Interviewer: The target is the transcriptional activator HlyU from Hyphomicrobiales, possibly one domain of it: MSFLKSLFGRKEAKPAGPAGPLKSIEYKGFTIHATPFPEGGQQQLSGVIEKEIDGEMKSHRFIRADRFPGAEEAADFAIAKARQLIDEQGERLFK
The starting binder is an antibody Fv, heavy chain HC and light chain LC, each numbered straight along its sequence: VH: DVKLVESGGGLVKLGGSLKLSCAASGFTFSSYDMSWVRQTPEKRLELVAVIYNDGSTAYYPDTVKGRFTISRDNAQNTLYLQMSSLKSEDTALYYCARTSIYAIGGYDYWGQGTTLTVSS VL: DVVMTQTPLSLPVSLGDQASISCRSSQSLLFSNGINYLHWYLQKPGQSPKLLIYKASNRESGVPDRFSGSGSGTDFTLKISRVEAEDLGVYFCSQSLFDPYTFGGGTKLEIK

Here is the predicted structure of the unmutated complex.
């Protein structure tokens, strides 16, 4: 194993998806991350809802089939949908 | 070509249970959000449940929340609706519908429907 | 829930007439991307609903150009420039911006 592969592999152990969320906001004690990703020349709707509960980070990922021409548009819609999910389900999202 | 075929409807007494199925073919099932939409005897259309393409998230309107469960088997290309505590208001024609990837919430294909009748 | 109100409930026409159907929503369906998440369906007698217009003004594949959708925000219109016998049935609008997705009560297009 080369030193460079070990060094970069360890630092770059995250999935090959987006280089982090495009947008993140706080909503009713939850953190919403908009994580759209390229699919077929468009951007697929994707997000993560997080909340720290009893010292443990809980998360819920959602992926919709819907696609958008741009990442900003997909991110804005992901945030709108995440707020709706939080309003309806709250902490039940973390089954 | 895209096909959606519902089954499992029938006559059920108040408070009873029934499970509906929808067999999908002609498209990559796991790429689409799927819904159950019902048409009442008054011909009104109502969303009953939606499930995201990967099965990660489901949504229910208040009228059925806690009584109905939507699920999917992406390996078998099948959508399900488990119904319990049935009420007379649940009498309807139940459609399986596919969400268009180009029109969020636009249902580009519908099955023929399966009828649920809830009798007293 | 977002209430979708259609008018008229019944629209009697002669073949060849123009028809116009209104749909109003209790909340704006215009999202920050400039898109209205409003859709139109036709349910012909004995058939399942079929998508006609998506995102307010886009015709679904195979829909004749005599159908057009317009409007923005809370007020939307479906127009049929020359009604044909195959256009008869019940028209529904729906919204997909707010959960739960909701439908209008329907407009029956029928012959005078």
């Amino acid at each position: 194993m080369s030193f460079l592969k070990s060094l970069f592999g360890r630092k770059e152990a995250k999935p090959a998806g987006p280089a982090g969320p495009l947008k993140s906001i706080e909503y009713k004690g939850f953190t919403i991350h908009a994580t759209p990703f390229p699919e077929g020349g468009q951007q697929q709707l994707s997000g993560v809802i997080e909340k720290e509960i009893d010292g443990e980070m809980k998360s819920h990922r959602f992926i919709r089939a819907d696609r958008f021409p741009g990442a900003e548009e997909a991110a804005d819609f992901a945030i709108a949908k995440a707020r709706q999910l939080i309003d309806e389900q709250g902490e039940r999202l973390f089954k | 070509d895209v096909k959606l075929v519902e089954s499992g409807g029938g006559l059920v007494k108040l408070g009873g249970s029934l499970k509906l199925s929808c067999a999908a073919s002609g498209f990559t099932f796991s790429s689409y959000d799927m819904s159950w939409v019902r048409q009442t005897p008054e011909k009104r259309l109502e969303l009953v449940a939606v499930i995201y393409n990967d099965g990660s998230t489901a949504y229910y309107p208040d009228t059925v929340k806690g009584r109905f469960t939507i699920s999917r088997d992406n390996a078998q290309n099948t959508l399900y609706l488990q119904m319990s505590s049935l009420k007379s208001e649940d009498t309807a024609l139940y459609y399986c519908a596919r969400t268009s990837i180009y029109a969020i919430g636009g249902y580009d294909y519908w099955g023929q429907g399966t009828t649920l009748t809830v009798s007293s | 829930d977002v209430v979708m109100t259609q008018t008229p409930l019944s629209l009697p026409v002669s073949l060849g007439d123009q028809a116009s159907i209104s749909c109003r929503s209790s909340q704006s369906l215009l999202f920050s991307n400039g898109i209205n998440y409003l859709h139109w369906y036709l349910q012909k007698p004995g058939q399942s609903p079929k998508l006609l217009i998506y995102k307010a003004s886009n015709r679904e594949s195979g829909v004749p150009d005599r159908f057009s959708g317009s409007g923005s925000g809370t007020d939307f219109t479906l127009k049929i420039s020359r009604v044909e016998a195959e256009d008869l049935g019940v028209y529904f609008c729906s919204q997909s911006l707010f959960d739960p997705y909701t439908f209008g009560g329907g407009t029956k297009l029928e012959i005078k």
Structures and binding effects here are all computed predictions; nothing was measured. Would HC Tyr52Arg + Ser56Glu, both in CDR-H2, disrupt binding to the target?

Designer: Yes, binding is predicted to be badly disrupted, so the start remains the incumbent, the best design so far. HC Tyr52 packs against the target's Phe62 and Arg64 and hydrogen-bonds to Arg64, while Ser56 makes only light contact. The variant has no trustworthy modelled pose. Placing Arg52 near the target's Arg64 may bring repulsion, but the two substitutions can't be separated.

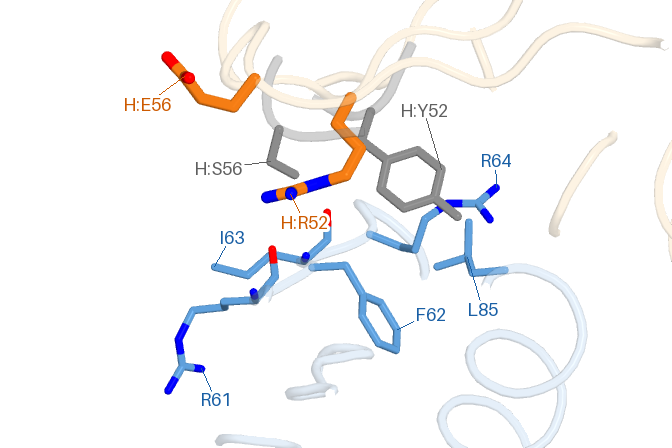
HC Tyr52Arg + Ser56Glu laid onto the earlier design's pose, with the old side chains gray, the new ones orange and target residues, including Phe62 and Arg64, blue. The close-ups each come from a single predicted structure, whose polar contacts are dashed; the text counts only contacts that most of the models share.

Interviewer: If you can, please tell me: with the LC Ser96Asp variant, in CDR-L3, does the binder become less sticky toward the target?

Designer: Yes, far less sticky, by prediction, and the incumbent stays. Ser96 only grazes the target's Lys81. An acid near a lysine sounds attractive, yet the model finds no reliable pose for this variant, and the contacts don't explain why.

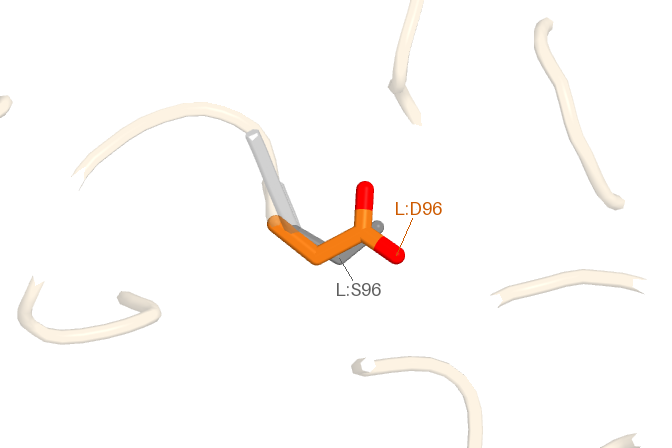
LC Ser96Asp laid onto the earlier design's pose, with no target residue close enough to be drawn.

Interviewer: Does LC Tyr101Phe, also in CDR-L3, impair binding of this binder to the target?

Designer: No; predicted binding is left about level, and the incumbent is kept. Tyr101 hydrogen-bonds to the target's Arg64. Phe101 can't, and only lightly touches Arg64 and Lys81. HC Asp33 gains packing on Ala65. That hydrogen bond probably contributes little overall.

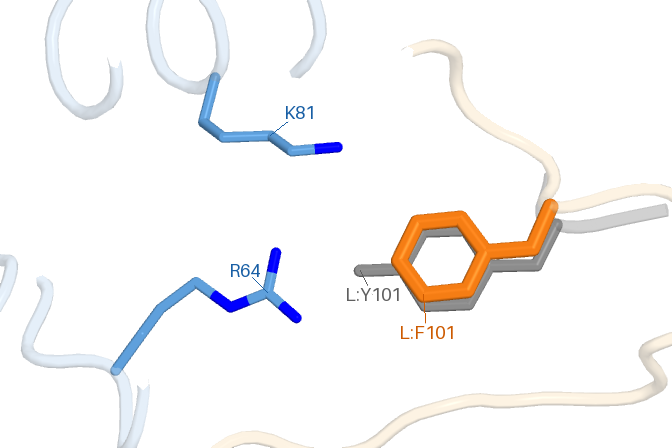
LC Tyr101Phe beside the target's Arg64 and Lys81.

Interviewer: Would LC Tyr37Phe, in CDR-L1, disrupt binding to the target?

Designer: No, it is predicted to enhance binding, and this variant becomes the incumbent. Both Tyr37 and Phe37 pack on the target's Phe77, although LC Leu97 loses its own packing there. Tyrosine's hydroxyl has no listed partner on the target, so a purely greasy ring may simply suit this spot better.

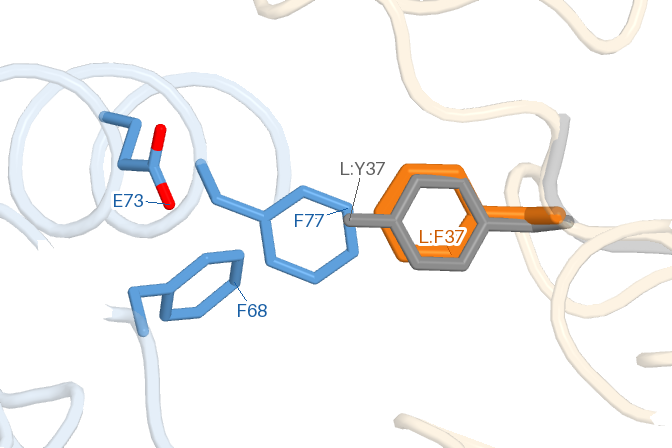
LC Tyr37Phe with the target's Phe68, Glu73 and Phe77.

Interviewer: Next, HC Ile104Val in CDR-H3 + LC Asp99Asn in CDR-L3. Does that variant become less sticky?

Designer: Yes, less sticky in the prediction, so the incumbent holds. Val104 keeps Ile104's packing on the target's Asp66, Phe68 and Phe77. Asp99 had a salt bridge with Lys81 and a backbone hydrogen bond to Gln84; Asn99 instead hydrogen-bonds to and packs on Glu88. HC Lys65 also loses its salt bridge with Glu88. Losing the charge pairing with Lys81 may matter, but neither substitution is tested alone here.

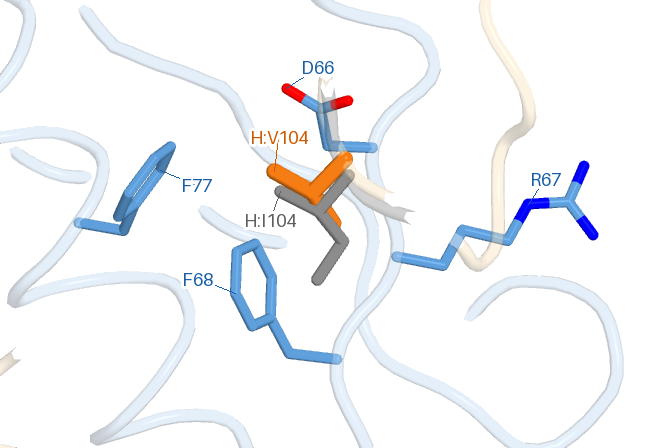
HC Ile104Val, one of the two substitutions, with the target's Asp66, Arg67, Phe68 and Phe77.

Interviewer: Does HC Asp33Gly + Asp54Glu, in CDR-H1 and CDR-H2, impair binding?

Designer: Yes, binding is predicted to be severely impaired, and the incumbent stays. Asp33 packs on the target's Arg64 and Ala65, forms a salt bridge with Arg64 and hydrogen-bonds to the backbone of Ala65, despite the like charge of nearby Asp66. Asp54 merely brushes Ile63. Gly33 has no side chain to replace those contacts, a likely problem, though the pair is tested together and no pose can be trusted.

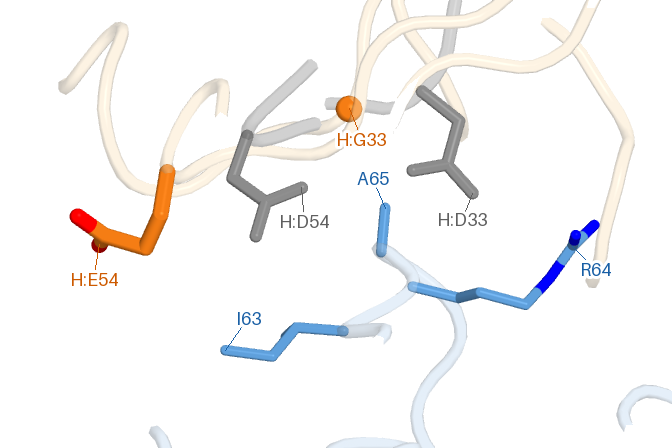
HC Asp33Gly + Asp54Glu with the target's Ile63, Arg64 and Ala65.

Interviewer: Would HC Ile101Asp, in CDR-H3, disrupt binding?

Designer: No, predicted binding looks essentially undisturbed; the incumbent, with Ile101, is retained. Asp101 preserves the packing on the target's Ala65 and Arg67 and the backbone-to-backbone hydrogen bond with Arg67, then adds a salt bridge to Arg67. Perhaps that gain is offset by the cost of giving up a greasy side chain.

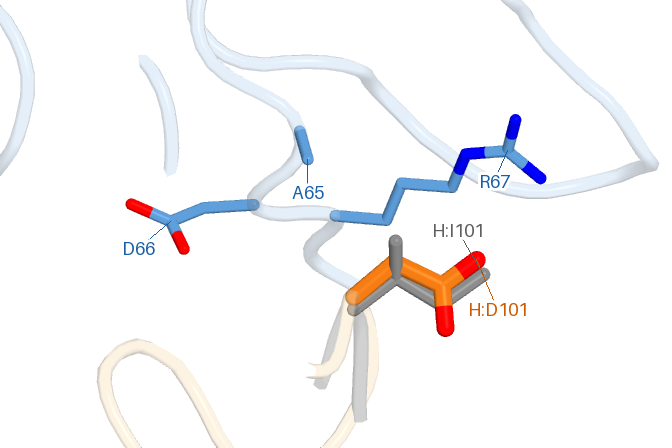
HC Ile101Asp with the target's Ala65, Asp66 and Arg67.

Interviewer: Back to CDR-H1: with the HC Asp33Asn variant, does the binder become less sticky?

Designer: Yes, much less sticky, according to the prediction, and the incumbent survives. This substitution stands alone. Asparagine is close to aspartate in size but uncharged, so it cannot maintain the salt bridge with the target's Arg64. The lost negative charge is the likely culprit, although without a dependable pose the new contacts can't be read.

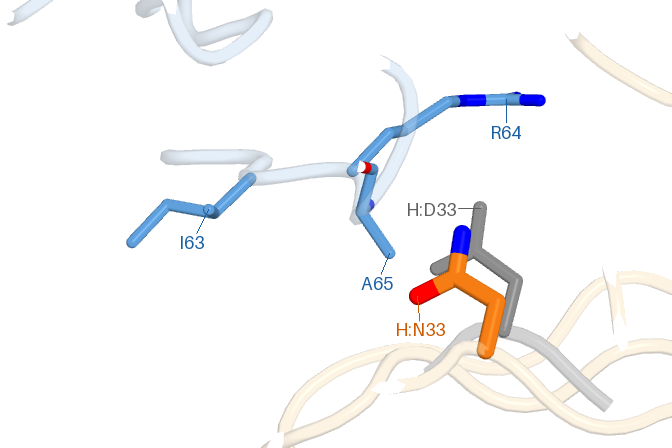
HC Asp33Asn with the target's Ile63, Arg64 and Ala65.

Interviewer: Does HC Ala58Thr in CDR-H2 + LC Tyr101Thr in CDR-L3 impair binding?

Designer: No, it is predicted to improve binding, and both substitutions carry forward in the new incumbent. Thr58 keeps the hydrogen bond that Ala58's backbone makes to the target's Gln89. Thr101 gives up Tyr101's hydrogen bond to Arg64 and has no steady target contact. The contacts don't account for the gain, nor show which substitution brings it.

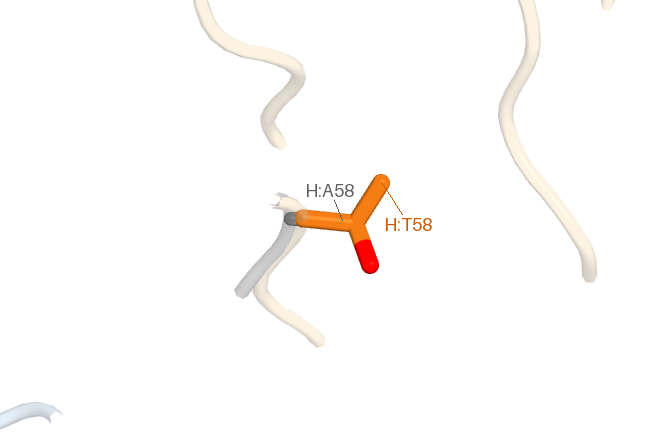
HC Ala58Thr, one of the two substitutions, with no target residue close enough to be drawn.

Interviewer: Would HC Gly105Lys, in CDR-H3, disrupt binding?

Designer: Yes, strongly, in the prediction; the incumbent stays. Gly105 lies lightly against the target's Asp66. Lysine has the opposite charge, yet Lys105 settles into no steady contact. LC Leu97 gains packing on Phe77, but HC Tyr52 loses its hydrogen bond to Arg64. A long, charged side chain may be hard to accommodate where glycine was.

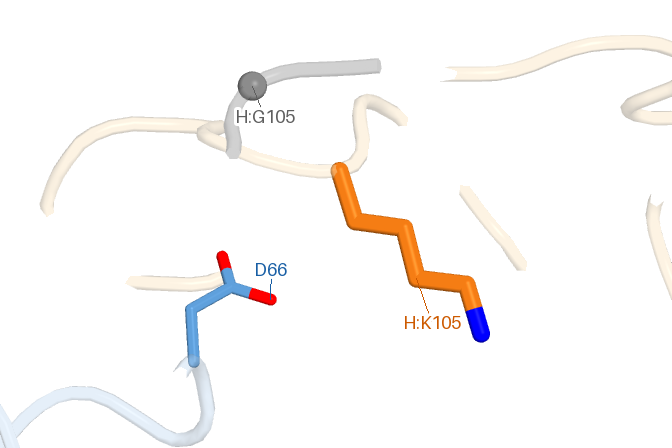
HC Gly105Lys with the target's Asp66.

Interviewer: And HC Asn53Tyr in CDR-H2 + Ile104Phe in CDR-H3: does the binder become less sticky?

Designer: Yes, far less sticky, as predicted, so the incumbent is unchanged. Tyr53 actually gains contacts: a hydrogen bond to the target's Gln44 and packing on Ile63, Arg64 and Ala65, where Asn53 touched only lightly. Phe104 keeps Asp66 and Phe77 but swaps Phe68 for Leu45 and Lys81. Meanwhile Tyr52 loses its hydrogen bond to Arg64, and Ile101 loses its packing and backbone hydrogen bond with Arg67. The larger side chains may disturb these neighbours, but the blame can't be divided.

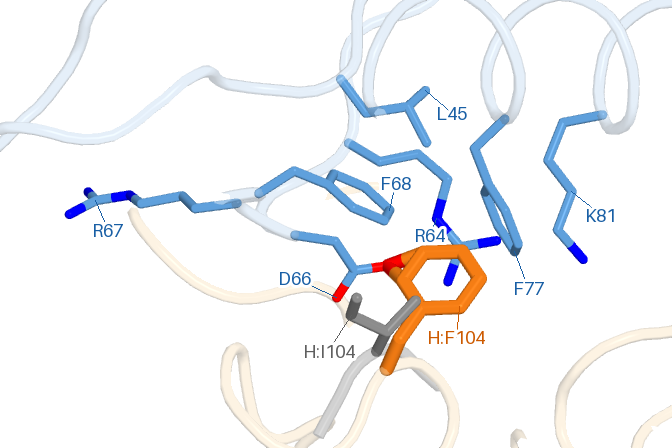
HC Ile104Phe, one of the two substitutions, with target residues including Leu45, Asp66, Phe68, Phe77 and Lys81.

Interviewer: Does HC Gly105Lys + LC Phe31Ser, the latter in CDR-L1, impair binding?

Designer: Yes, it is predicted to be heavily impaired, and the incumbent remains. Phe31 packs on the target's Asp76, Phe77 and Ala80, a role small, polar serine would fill poorly. But Lys105 alone already fares far worse, so this variant says little about Ser31, and its pose is unreliable.

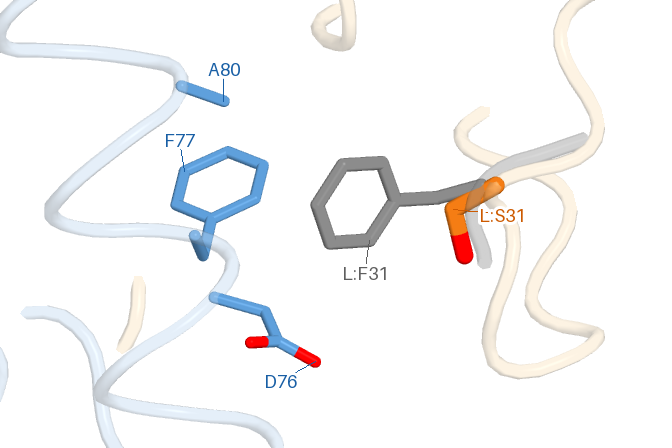
LC Phe31Ser, one of the two substitutions, laid onto the earlier design's pose with the target's Asp76, Phe77 and Ala80.

Interviewer: Would LC Asp99Glu, in CDR-L3, disrupt binding?

Designer: Yes, the prediction is weaker binding, and the incumbent keeps Asp99. On paper Glu99 looks richer: it pairs with the target's Arg64 as well as Lys81 and retains the backbone hydrogen bond to Gln84, while LC Ser96 gains a backbone hydrogen bond to Lys81. The contacts don't explain the loss; the acid's extra length may carry a cost they don't show.

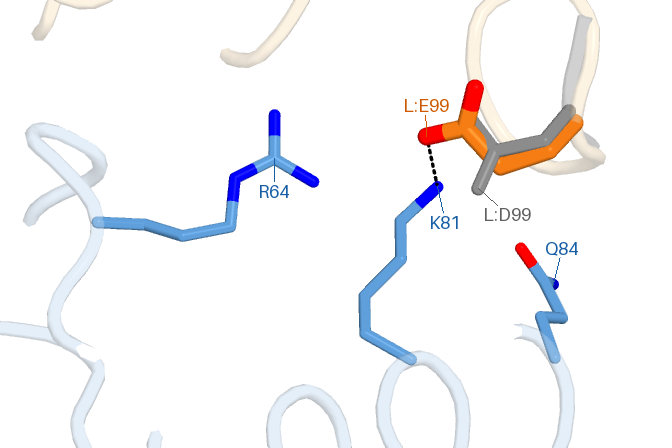
LC Asp99Glu with the target's Arg64, Lys81 and Gln84.

Interviewer: With the HC Asn53Leu variant, in CDR-H2, does the binder become less sticky?

Designer: No, it becomes much stickier by prediction, and Leu53 joins the incumbent. Asn53 only skims the target's Gln44, Ile63, Arg64 and Ala65; Leu53 packs firmly on the last three. Around it, HC Thr57 gains packing on Phe62, HC Lys65 on Glu88 and LC Asp99 on Gln84. A greasy side chain probably suits this patch better than a polar one.

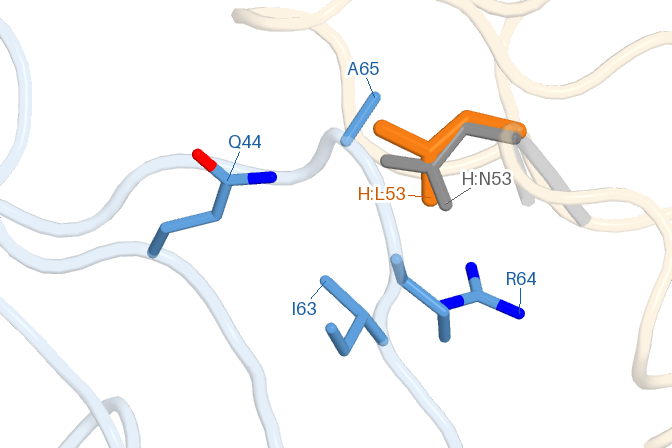
HC Asn53Leu with the target's Gln44, Ile63, Arg64 and Ala65.

Interviewer: Does LC Phe31Tyr, in CDR-L1, impair binding?

Designer: Yes, predicted binding is impaired, and the incumbent stands. Phe31 packs on the target's Asp76 and Phe77; Tyr31 keeps only Phe77, and LC Asn33 loses its packing on Glu73. The added polar hydroxyl may fit this spot less well.

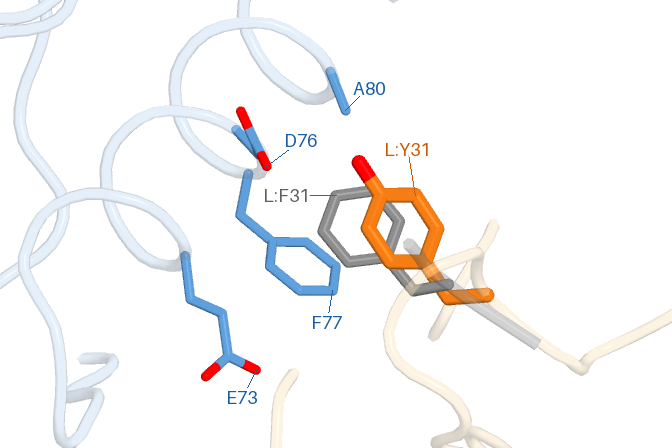
LC Phe31Tyr with the target's Glu73, Asp76, Phe77 and Ala80.

Interviewer: Would HC Tyr59Lys in CDR-H2 + LC Leu97Glu in CDR-L3 disrupt binding?

Designer: Yes, severely, in the prediction, and the incumbent is kept. Lys59 exchanges Tyr59's packing on the target's Glu88 for a salt bridge with it, plus packing on Leu85. Glu97 drops Leu97's packing on Phe77 but retains the backbone hydrogen bond to Gln84 and adds one to Lys81. HC Ile104 gains a backbone hydrogen bond to Asp66 but loses Phe68, and the packing of Thr57 on Phe62 and Asp99 on Gln84 disappears. Putting a charge beside Phe77 may hurt, though the pair can't be split.

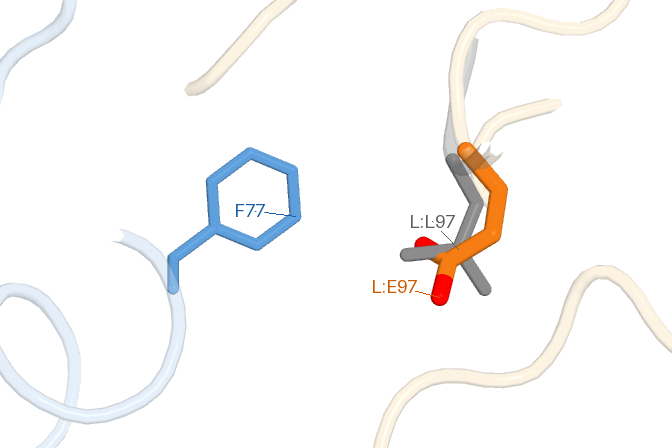
LC Leu97Glu, one of the two substitutions, with the target's Phe77.

Interviewer: So which design finishes on top?

Designer: The variant with HC Asn53Leu and Ala58Thr plus LC Tyr37Phe and Tyr101Thr, predicted to bind far better than the start: VH: DVKLVESGGGLVKLGGSLKLSCAASGFTFSSYDMSWVRQTPEKRLELVAVIYLDGSTTYYPDTVKGRFTISRDNAQNTLYLQMSSLKSEDTALYYCARTSIYAIGGYDYWGQGTTLTVSS VL: DVVMTQTPLSLPVSLGDQASISCRSSQSLLFSNGINFLHWYLQKPGQSPKLLIYKASNRESGVPDRFSGSGSGTDFTLKISRVEAEDLGVYFCSQSLFDPTTFGGGTKLEIK

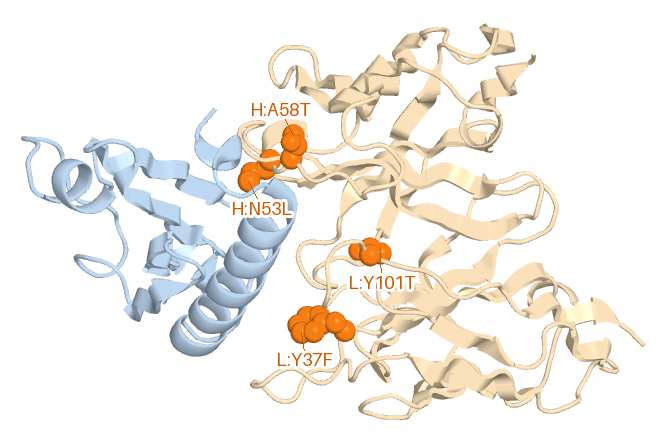
The whole final complex, target pale blue and binder pale orange, with the side chains that differ from the start as orange spheres.

Interviewer: What does this target want from a binder?

Designer: The predictions favor three things. First, an acid at HC 33, against the target's Arg64 and Ala65: even asparagine falls far behind. Second, a greasy side chain at HC 53, over Ile63, Arg64 and Ala65. Leucine is the clear gain; tyrosine was tried only alongside Phe104, so it remains unjudged. Third, a greasy surface around Phe77: phenylalanine at LC 31 and 37, each preferred to tyrosine, with LC Leu97 and HC Ile104 beside them. The evidence for those last two comes only from paired substitutions.

At LC 99, keep aspartate facing Lys81: glutamate does worse alone, and asparagine does worse alongside Val104. HC Tyr52 is worth keeping for its contacts with Phe62 and Arg64, though its only test was also paired. HC 101 accepts isoleucine or aspartate about equally, and LC 101 doesn't seem to need its hydrogen bond to Arg64.

Avoid lysine at HC 105 and aspartate at LC 96. Both sit near an opposite charge on the target, and both are predicted to fare far worse, so matching charges alone is not a safe guide. Whether any of these designs really binds is unknown.